# Questions on a designed binder for a DUF1566 domain protein

The target is a DUF1566 domain-containing protein from the bacterium Parvibium lacunae. The binder is a designed miniprotein of 85 residues.

Target sequence: MKSNKAQFLKENLREGEVYAGIILGNEEPDYHLFLLPGEHTDIQWQSAMDWAKSIGGNLPTQREQSLLFANRKDEFKGSWYWSCETLAKDSSYAWVQGFRSGGQNCCRKNSYGHARAVRRLLVIE
Starting binder sequence: ETKRIRVRIAKVEDITDDEKDKTYKVDGELIEDDDGNERYKVNLKYGDEEITIILRKNEEEGWQVASFEDGDNNLVVKEIKEIEE

Predicted starting complex, target first:
């Protein structure tokens, strides 16, 4: 679909961003996911959360990390990257995704890991 | 270079049940990651699955998980300790 996607990206993709696709909402609107430029390779979870917000985005959710692995694995190193989600049973841990295999695990929040940020744009009908 | 390392691992669903923890004494092989950072590669078998964990030693926080290379699993590394033989 050359005209719709190309026009959408021309209007909405910001400098340095990479389009990652659509996340389907569960009782909420679908949204587009963009990967923001910039990364950390050595940052603790709370600092990563704060950093992502400071550049106009958020750390990805676990679902968003799955989409990023499927569509944009080439934008990541083969390390694990922080998500914005904590472990319900023990909030001293947060979820991560390794981008070599796409596996998701939990690590202590005081660990140093990789981070990249995303932003979301609602799908408008 | 090789270091002898004890790791303790549980599934996320079992994190509050210490009796389900599995403990391994393994060799950590010194490697260099893509950015030139010092890491230690550990291989172990959790159930039937081969697991590769990349560790690092942080000056302030001690041993930590840096990444998982293989396998999809809901595992948590609860303890990492260098041991002497």

The target's site combines strands and loops. Trp80, Trp82, Tyr93, Trp95, Val96, Cys106, Cys107 and Tyr112 offer aromatic and greasy surface. Around them lie charged residues (Asp42, Lys89, Asp90, Arg100, Arg108) and polar ones such as Asn105, Asn110 and Ser111. The starting binder meets this site with loop residues Val12 and Ile15, strand residues Arg56, Glu61 and Gln64, the loop from Ala66 to Asp72, and the last strand, including Val76 and Lys78.

Every structure and every effect on binding described here was computed; none was measured. Each mutant is compared with the incumbent, the best design so far.

1. Explain what Q64K + S67M does to the binding of the binder. It leaves predicted binding about unchanged, so the incumbent stays. On a binder strand, Gln64's side chain hydrogen-bonds to the backbone of the target's Asn110 and Tyr112. Lys64 only packs against those residues. Met67, in the next loop, makes only marginal contact, as Ser67 did. The lost hydrogen bonds may be offset by new ones from binder residues Asn58 and Phe68, to Tyr112 and Trp80.

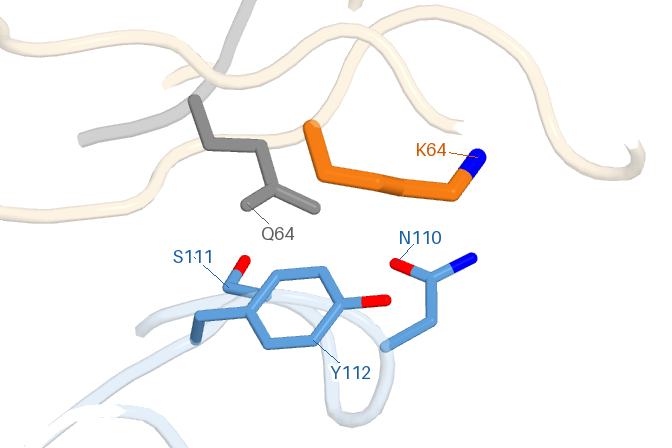
Q64K in close-up, with the old side chain gray, the new one orange and the target's Asn110, Ser111 and Tyr112 blue. The close-ups each come from a single predicted structure, whose polar contacts are dashed; only those that persist from model to model count as bonds in the text.

2. If we swap in the A66S variant, does the binder hold onto the target any differently? Yes, it is predicted to hold on better, and it becomes the incumbent. Residue 66 sits in a binder loop, and its backbone hydrogen-bonds to the target's Trp80 before and after the change. The new contacts lie farther along: Glu69 forms a salt bridge with Arg100, while Asn73 and Asn74 hydrogen-bond to the backbone of Gln104. The serine side chain shows no contact of its own, so how it helps is unclear.

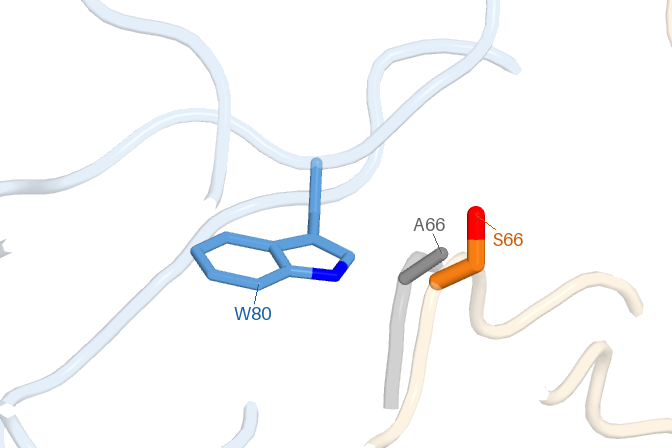
A66S in close-up, with the target's Trp80.

3. True or false: the Q64G + N73S variant binds the target less tightly than the incumbent does. True; predicted binding is far weaker, and the incumbent stays. In the incumbent, the side chains of Gln64 and Asn73 hydrogen-bond to the backbones of the target's Tyr112 and Gln104. Glycine has no side chain to do this, and serine's is shorter than asparagine's. The model cannot place either new residue reliably, so the blame cannot be divided.

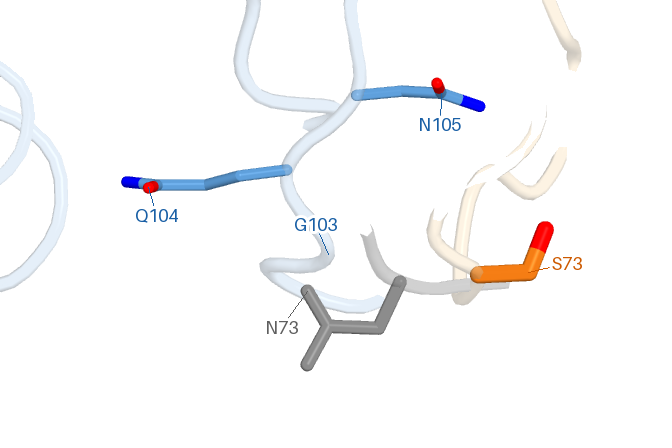
N73S in close-up, with the target's Gly103, Gln104 and Asn105.

4. Does V65Y leave binding intact? No, it is predicted to impair it badly, and the incumbent stays. Val65, on a binder strand, makes only slight contact with the target's Trp80. Tyr65 packs against Trp80 and Cys107 and hydrogen-bonds to the backbone of Cys106. On paper that is a richer set of contacts, so they do not explain the loss. Tyrosine's much greater bulk may carry a cost they do not show.

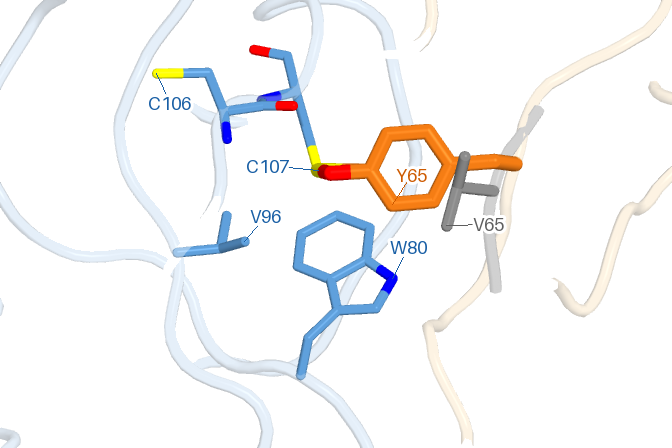
V65Y in close-up, with the target's Trp80, Val96, Cys106 and Cys107.

5. Is Q64K + S66V likely to strengthen binding? No, it probably weakens it, and the incumbent stays. Lys64 again trades a side-chain hydrogen bond to the backbone of the target's Tyr112 for packing on Asn110 and Tyr112. Val66 loses the backbone hydrogen bond to Trp80 that Ser66 makes. Q64K came out about neutral beside S67M in the first mutant, which casts some suspicion on S66V, but the two changes are not separated here.

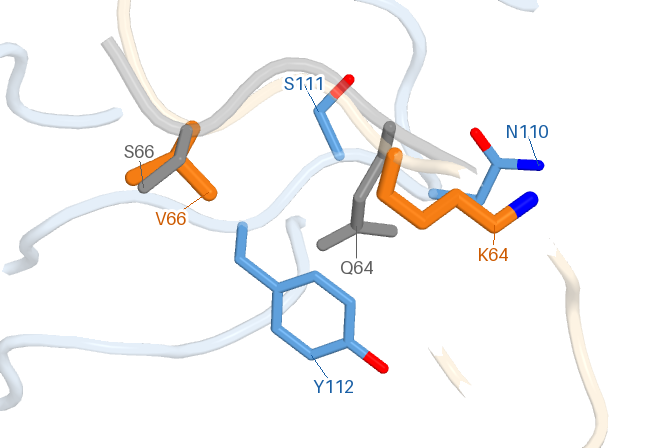
Q64K and S66V in close-up, the old binder laid onto the new pose, with the target's Asn110, Ser111 and Tyr112.

6. Any binding penalty from D72E + V76A? None predicted, and no bonus either; the incumbent stays. Residue 72, in a loop, grazes the target's Asn105 as either aspartate or glutamate, and both carry the same negative charge. On the last strand, Val76 packs on Tyr93 and Cys106, while the smaller Ala76 keeps only Tyr93. That trimmed contact seems affordable, at least in this pairing.

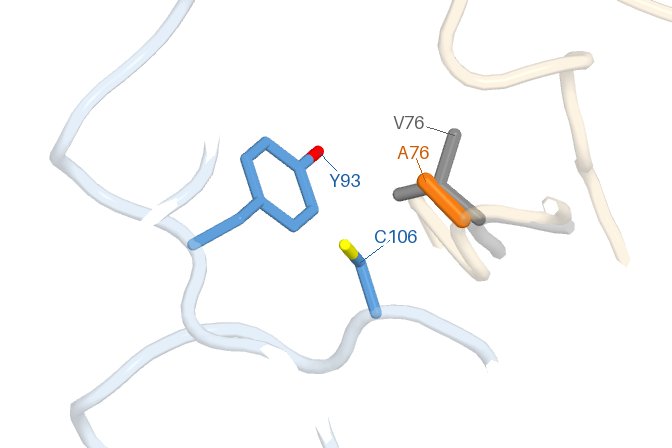
V76A in close-up, with the target's Tyr93 and Cys106.

7. Explain what E61K + V77L does to the binding of the binder. It greatly impairs predicted binding, so the incumbent stays. Glu61, on a strand, hydrogen-bonds to the target's Asn110 and packs on Asn110 and Tyr112; Lys61 keeps only the Tyr112 packing. Leu77 gains a backbone hydrogen bond with Cys106, but Glu13 loses its own with Lys89. Reversing the charge at residue 61 may be part of the cost, though V77L could share it.

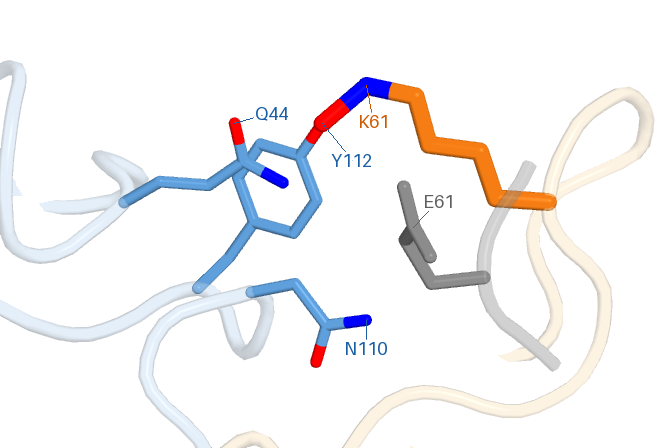
E61K in close-up, with the target's Gln44, Asn110 and Tyr112.

8. If we swap in the V12I + S66Y variant, does the binder hold onto the target any differently? Yes, it is predicted to lose much of its hold, and the incumbent stays. In its loop, Val12 packs on the target's Leu87, Trp95 and Cys106; the larger Ile12 no longer reaches Cys106. Tyr66 packs on Ser79 but gives up the backbone hydrogen bond to Trp80. Asn73 and Leu75 also lose hydrogen bonds. Both changes add bulk, which may fit poorly, but neither is tested alone.

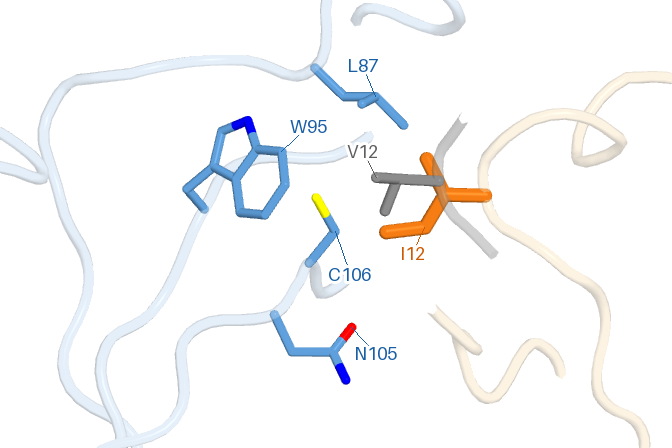
V12I in close-up, with the target's Leu87, Trp95, Asn105 and Cys106.

9. True or false: the R56I + F68G variant binds the target less tightly than the incumbent does. False; predicted binding is roughly equal, and the incumbent stays. Arg56, on a strand, forms a salt bridge with the target's Asp42, whereas Ile56 packs on Tyr112. The binder shifts, and Arg39 takes over the bridge to Asp42, which may compensate. Phe68, in a loop, packs on Asn105 and Cys107; Gly68 loses that but gains a backbone hydrogen bond to Ser79.

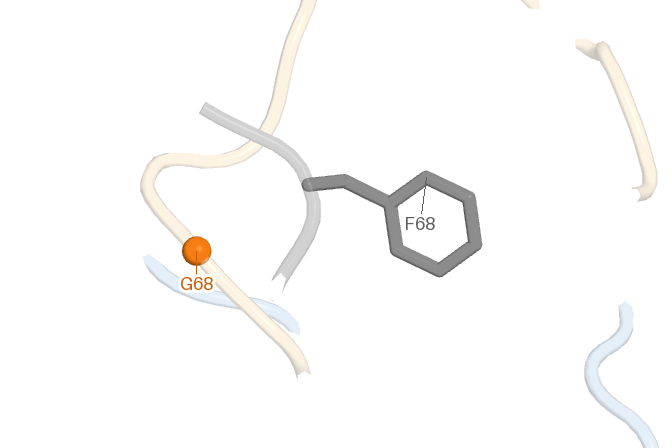
F68G in close-up, the old binder laid onto the new pose; no target residue is close enough to be drawn.

10. Does Q64H leave binding intact? No, it is predicted to impair binding severely, and the incumbent stays. His64 still hydrogen-bonds through its side chain, now to the backbone of the target's Asn110 instead of Tyr112, and it packs on both residues. Nearby, Glu61 switches its hydrogen bond from Asn110 to Tyr112, and Ser66 loses its backbone bond to Trp80. That last loss may contribute, but the contacts do not fully explain so large a drop.

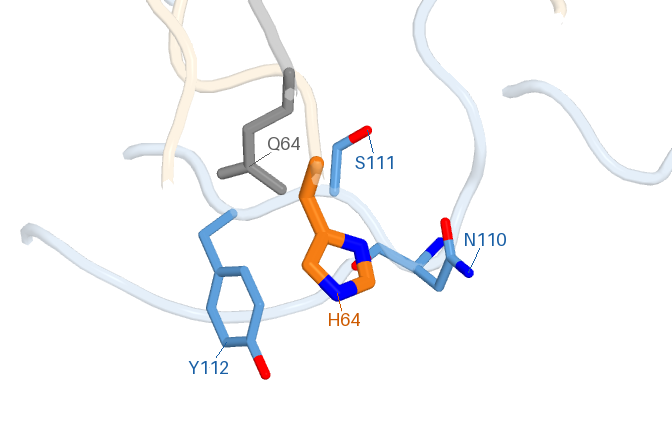
Q64H in close-up, with the target's Asn110, Ser111 and Tyr112.

11. Is F68S + V76K likely to strengthen binding? No, it probably weakens it a great deal, and the incumbent stays. Ser68 gives up Phe68's packing on the target's Asn105 and Cys107. Lys76 packs on Tyr93, Asn105 and Cys106 and adds a hydrogen bond to the backbone of Cys106, while the binder shifts. Putting a charge where valine sat against Tyr93 and Cys106 may be costly despite the added contacts, but F68S could matter too.

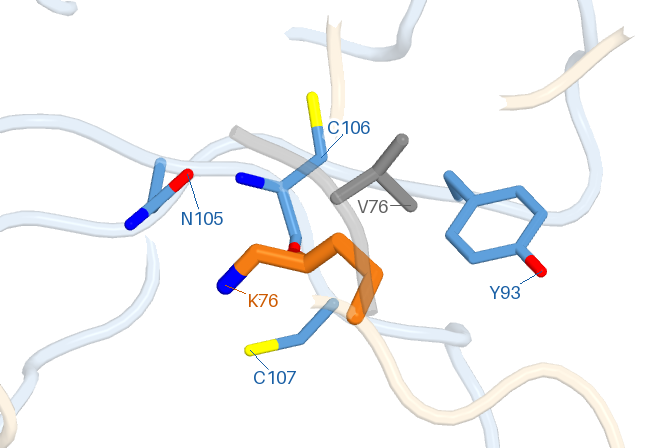
V76K in close-up, with the target's Tyr93, Asn105, Cys106 and Cys107.

12. Any binding penalty from E61D + L75K? Yes, a large one is predicted, and the incumbent stays. Asp61 keeps the negative charge on a shorter side chain, and it hydrogen-bonds to the target's Tyr112 instead of Asn110. On the last strand, Lys75 keeps one backbone hydrogen bond, to Asn105, but loses the one with Cys106. Replacing greasy leucine with charged lysine may also hurt; the pair does not show which change matters more.

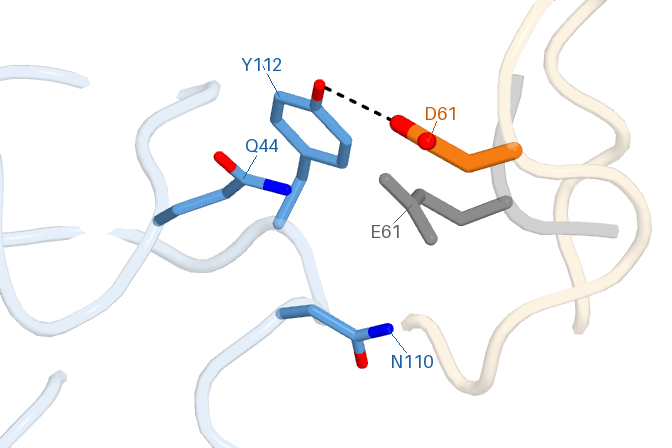
E61D in close-up, with the target's Gln44, Asn110 and Tyr112.

13. Explain what I15V + N73T does to the binding of the binder. It enhances predicted binding and becomes the incumbent, which already carries A66S. In its loop, Val15 still packs on the target's Leu87 and Lys89, exchanging Tyr93 for Asp90. Thr73 packs on Gly103 in place of Asn73's hydrogen bond to the backbone of Gln104. Elsewhere, Phe68 now packs on Trp80 and Asp72 gains a backbone hydrogen bond to Asn105. These gains may outweigh the loss, but credit belongs to the pair.

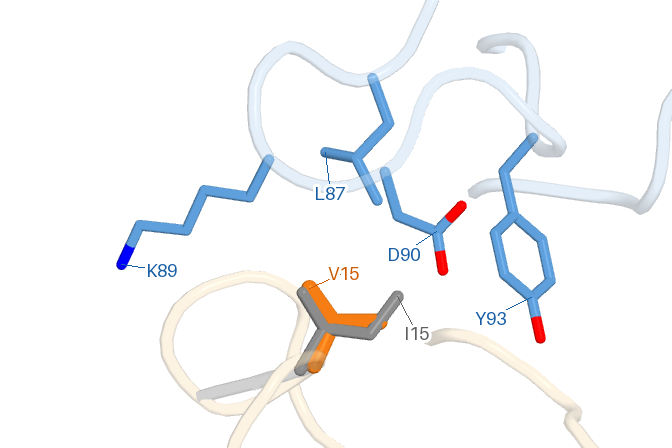
I15V in close-up, with the target's Leu87, Lys89, Asp90 and Tyr93.

14. If we swap in the K78E variant, does the binder hold onto the target any differently? Yes, it is predicted to hold on far less well, and the incumbent stays. Residue 78, on the last strand, keeps its backbone hydrogen bond to the target's Arg108. Only two packing contacts vanish, Val15 on Asp90 and Phe68 on Trp80. The change reverses a charge, but the contacts do not explain why that costs so much.

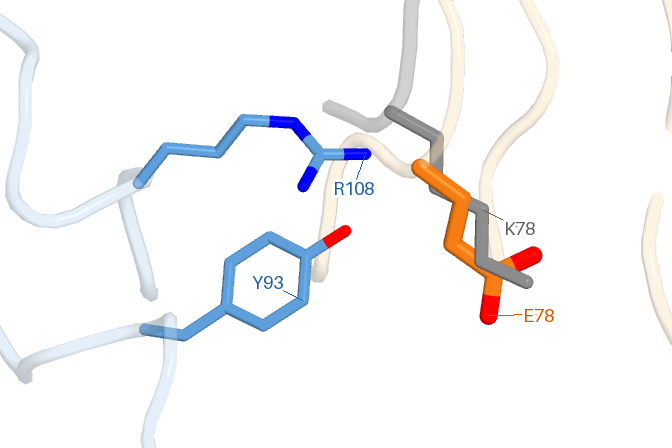
K78E in close-up, with the target's Tyr93 and Arg108.

15. True or false: the V12Q variant binds the target less tightly than the incumbent does. True; it is predicted to bind far less tightly, and the incumbent stays. Val12 packs on the target's Leu87 and Trp95. Gln12 keeps Trp95 and hydrogen-bonds to Asn105 and the backbone of Gln104, but loses Leu87. The binder shifts, and Val15 also leaves Leu87, Lys89 and Asp90. A polar side chain probably suits this greasy patch poorly, even with new hydrogen bonds.

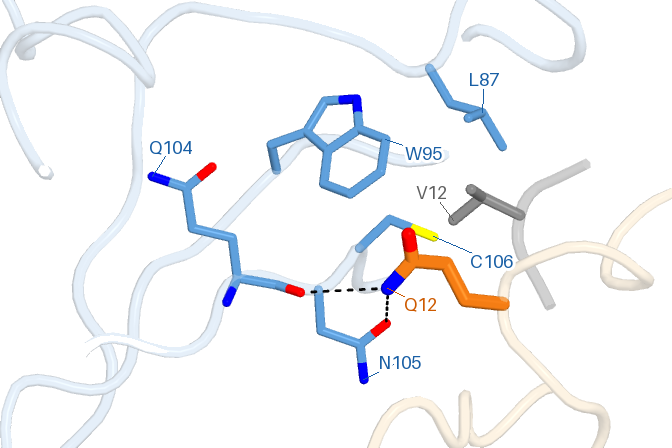
V12Q in close-up, with the target's Leu87, Trp95, Gln104, Asn105 and Cys106.

16. Does Q64R leave binding intact? No, it is predicted to impair binding, and the incumbent stays. Gln64 packs on the target's Ser111 and Tyr112 and hydrogen-bonds to the backbone of Tyr112. Arg64 packs on Asn110 and Tyr112 without that hydrogen bond. The binder shifts, and Val15 trades Leu87 and Asp90 for Tyr93. Losing the hydrogen bond may contribute, although the first mutant lost similar bonds without a clear penalty.

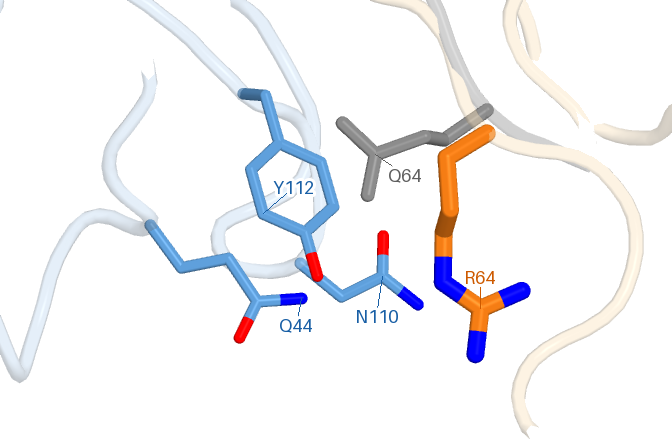
Q64R in close-up, the old binder laid onto the new pose, with the target's Gln44, Asn110 and Tyr112.

17. Is S67M + F68G likely to strengthen binding? Yes, likely, and it becomes the incumbent. Ser67 only grazes the target, but Met67 packs on Trp80, Trp82, Val96, Cys107, Tyr112 and Gly113, and its backbone hydrogen-bonds with Tyr112. Gly68 gives up Phe68's packing on Trp80, Asn105 and Cys107, and the binder shifts. A long, greasy side chain suits this largely greasy surface, which probably helps. Met67 made little contact in the first mutant, so the new pose or F68G may matter too.

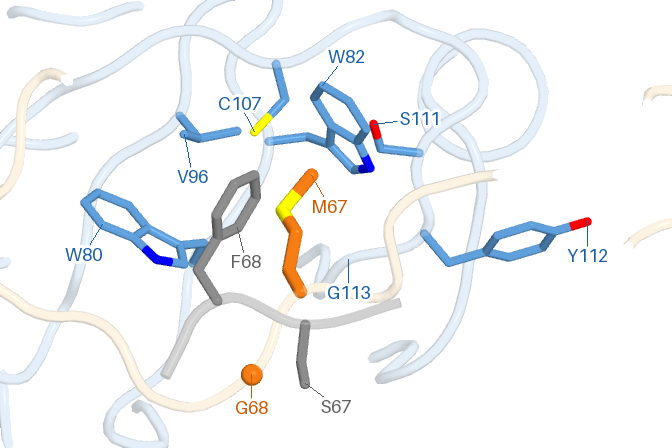
S67M and F68G in close-up, the old binder laid onto the new pose, with the target's Trp80, Trp82, Val96, Cys107, Ser111, Tyr112 and Gly113.

The overall best design carries I15V, A66S, S67M, F68G and N73T, and is predicted to bind far better than the starting binder.

Final binder sequence: ETKRIRVRIAKVEDVTDDEKDKTYKVDGELIEDDDGNERYKVNLKYGDEEITIILRKNEEEGWQVSMGEDGDTNLVVKEIKEIEE

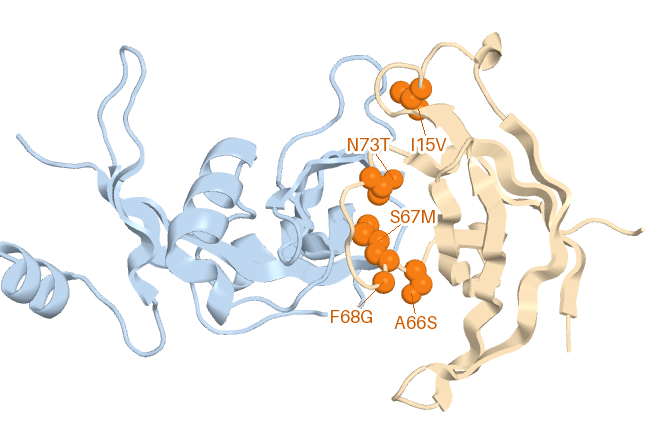
The whole final complex, with the target pale blue, the binder pale orange and the side chains that differ from the start shown as orange spheres.

What does this target want from a binder? The predictions favor a greasy side chain at residue 67, where methionine covers the patch around Trp80, Trp82, Val96 and Tyr112, with glycine accepted beside it at 68. They favor valine at 12: glutamine fails there, and isoleucine fails in a pair. Valine also serves at 15, and a small greasy residue at 76, where alanine is tolerated but lysine is suspect.

Polar and charged contacts frame this core. An arginine at 39 or 56 can pair with Asp42, and in the final model both do. Asp70 hydrogen-bonds along the loop from Ser79 to Ser101. Glutamate is the safest choice seen at 61, and glutamine at 64, where histidine and arginine lose ground and lysine gives mixed results in pairs.

The predictions advise against tyrosine at 65 and glutamate at 78. They also show that more contacts need not mean stronger predicted binding: several mutants gained some and still fell behind.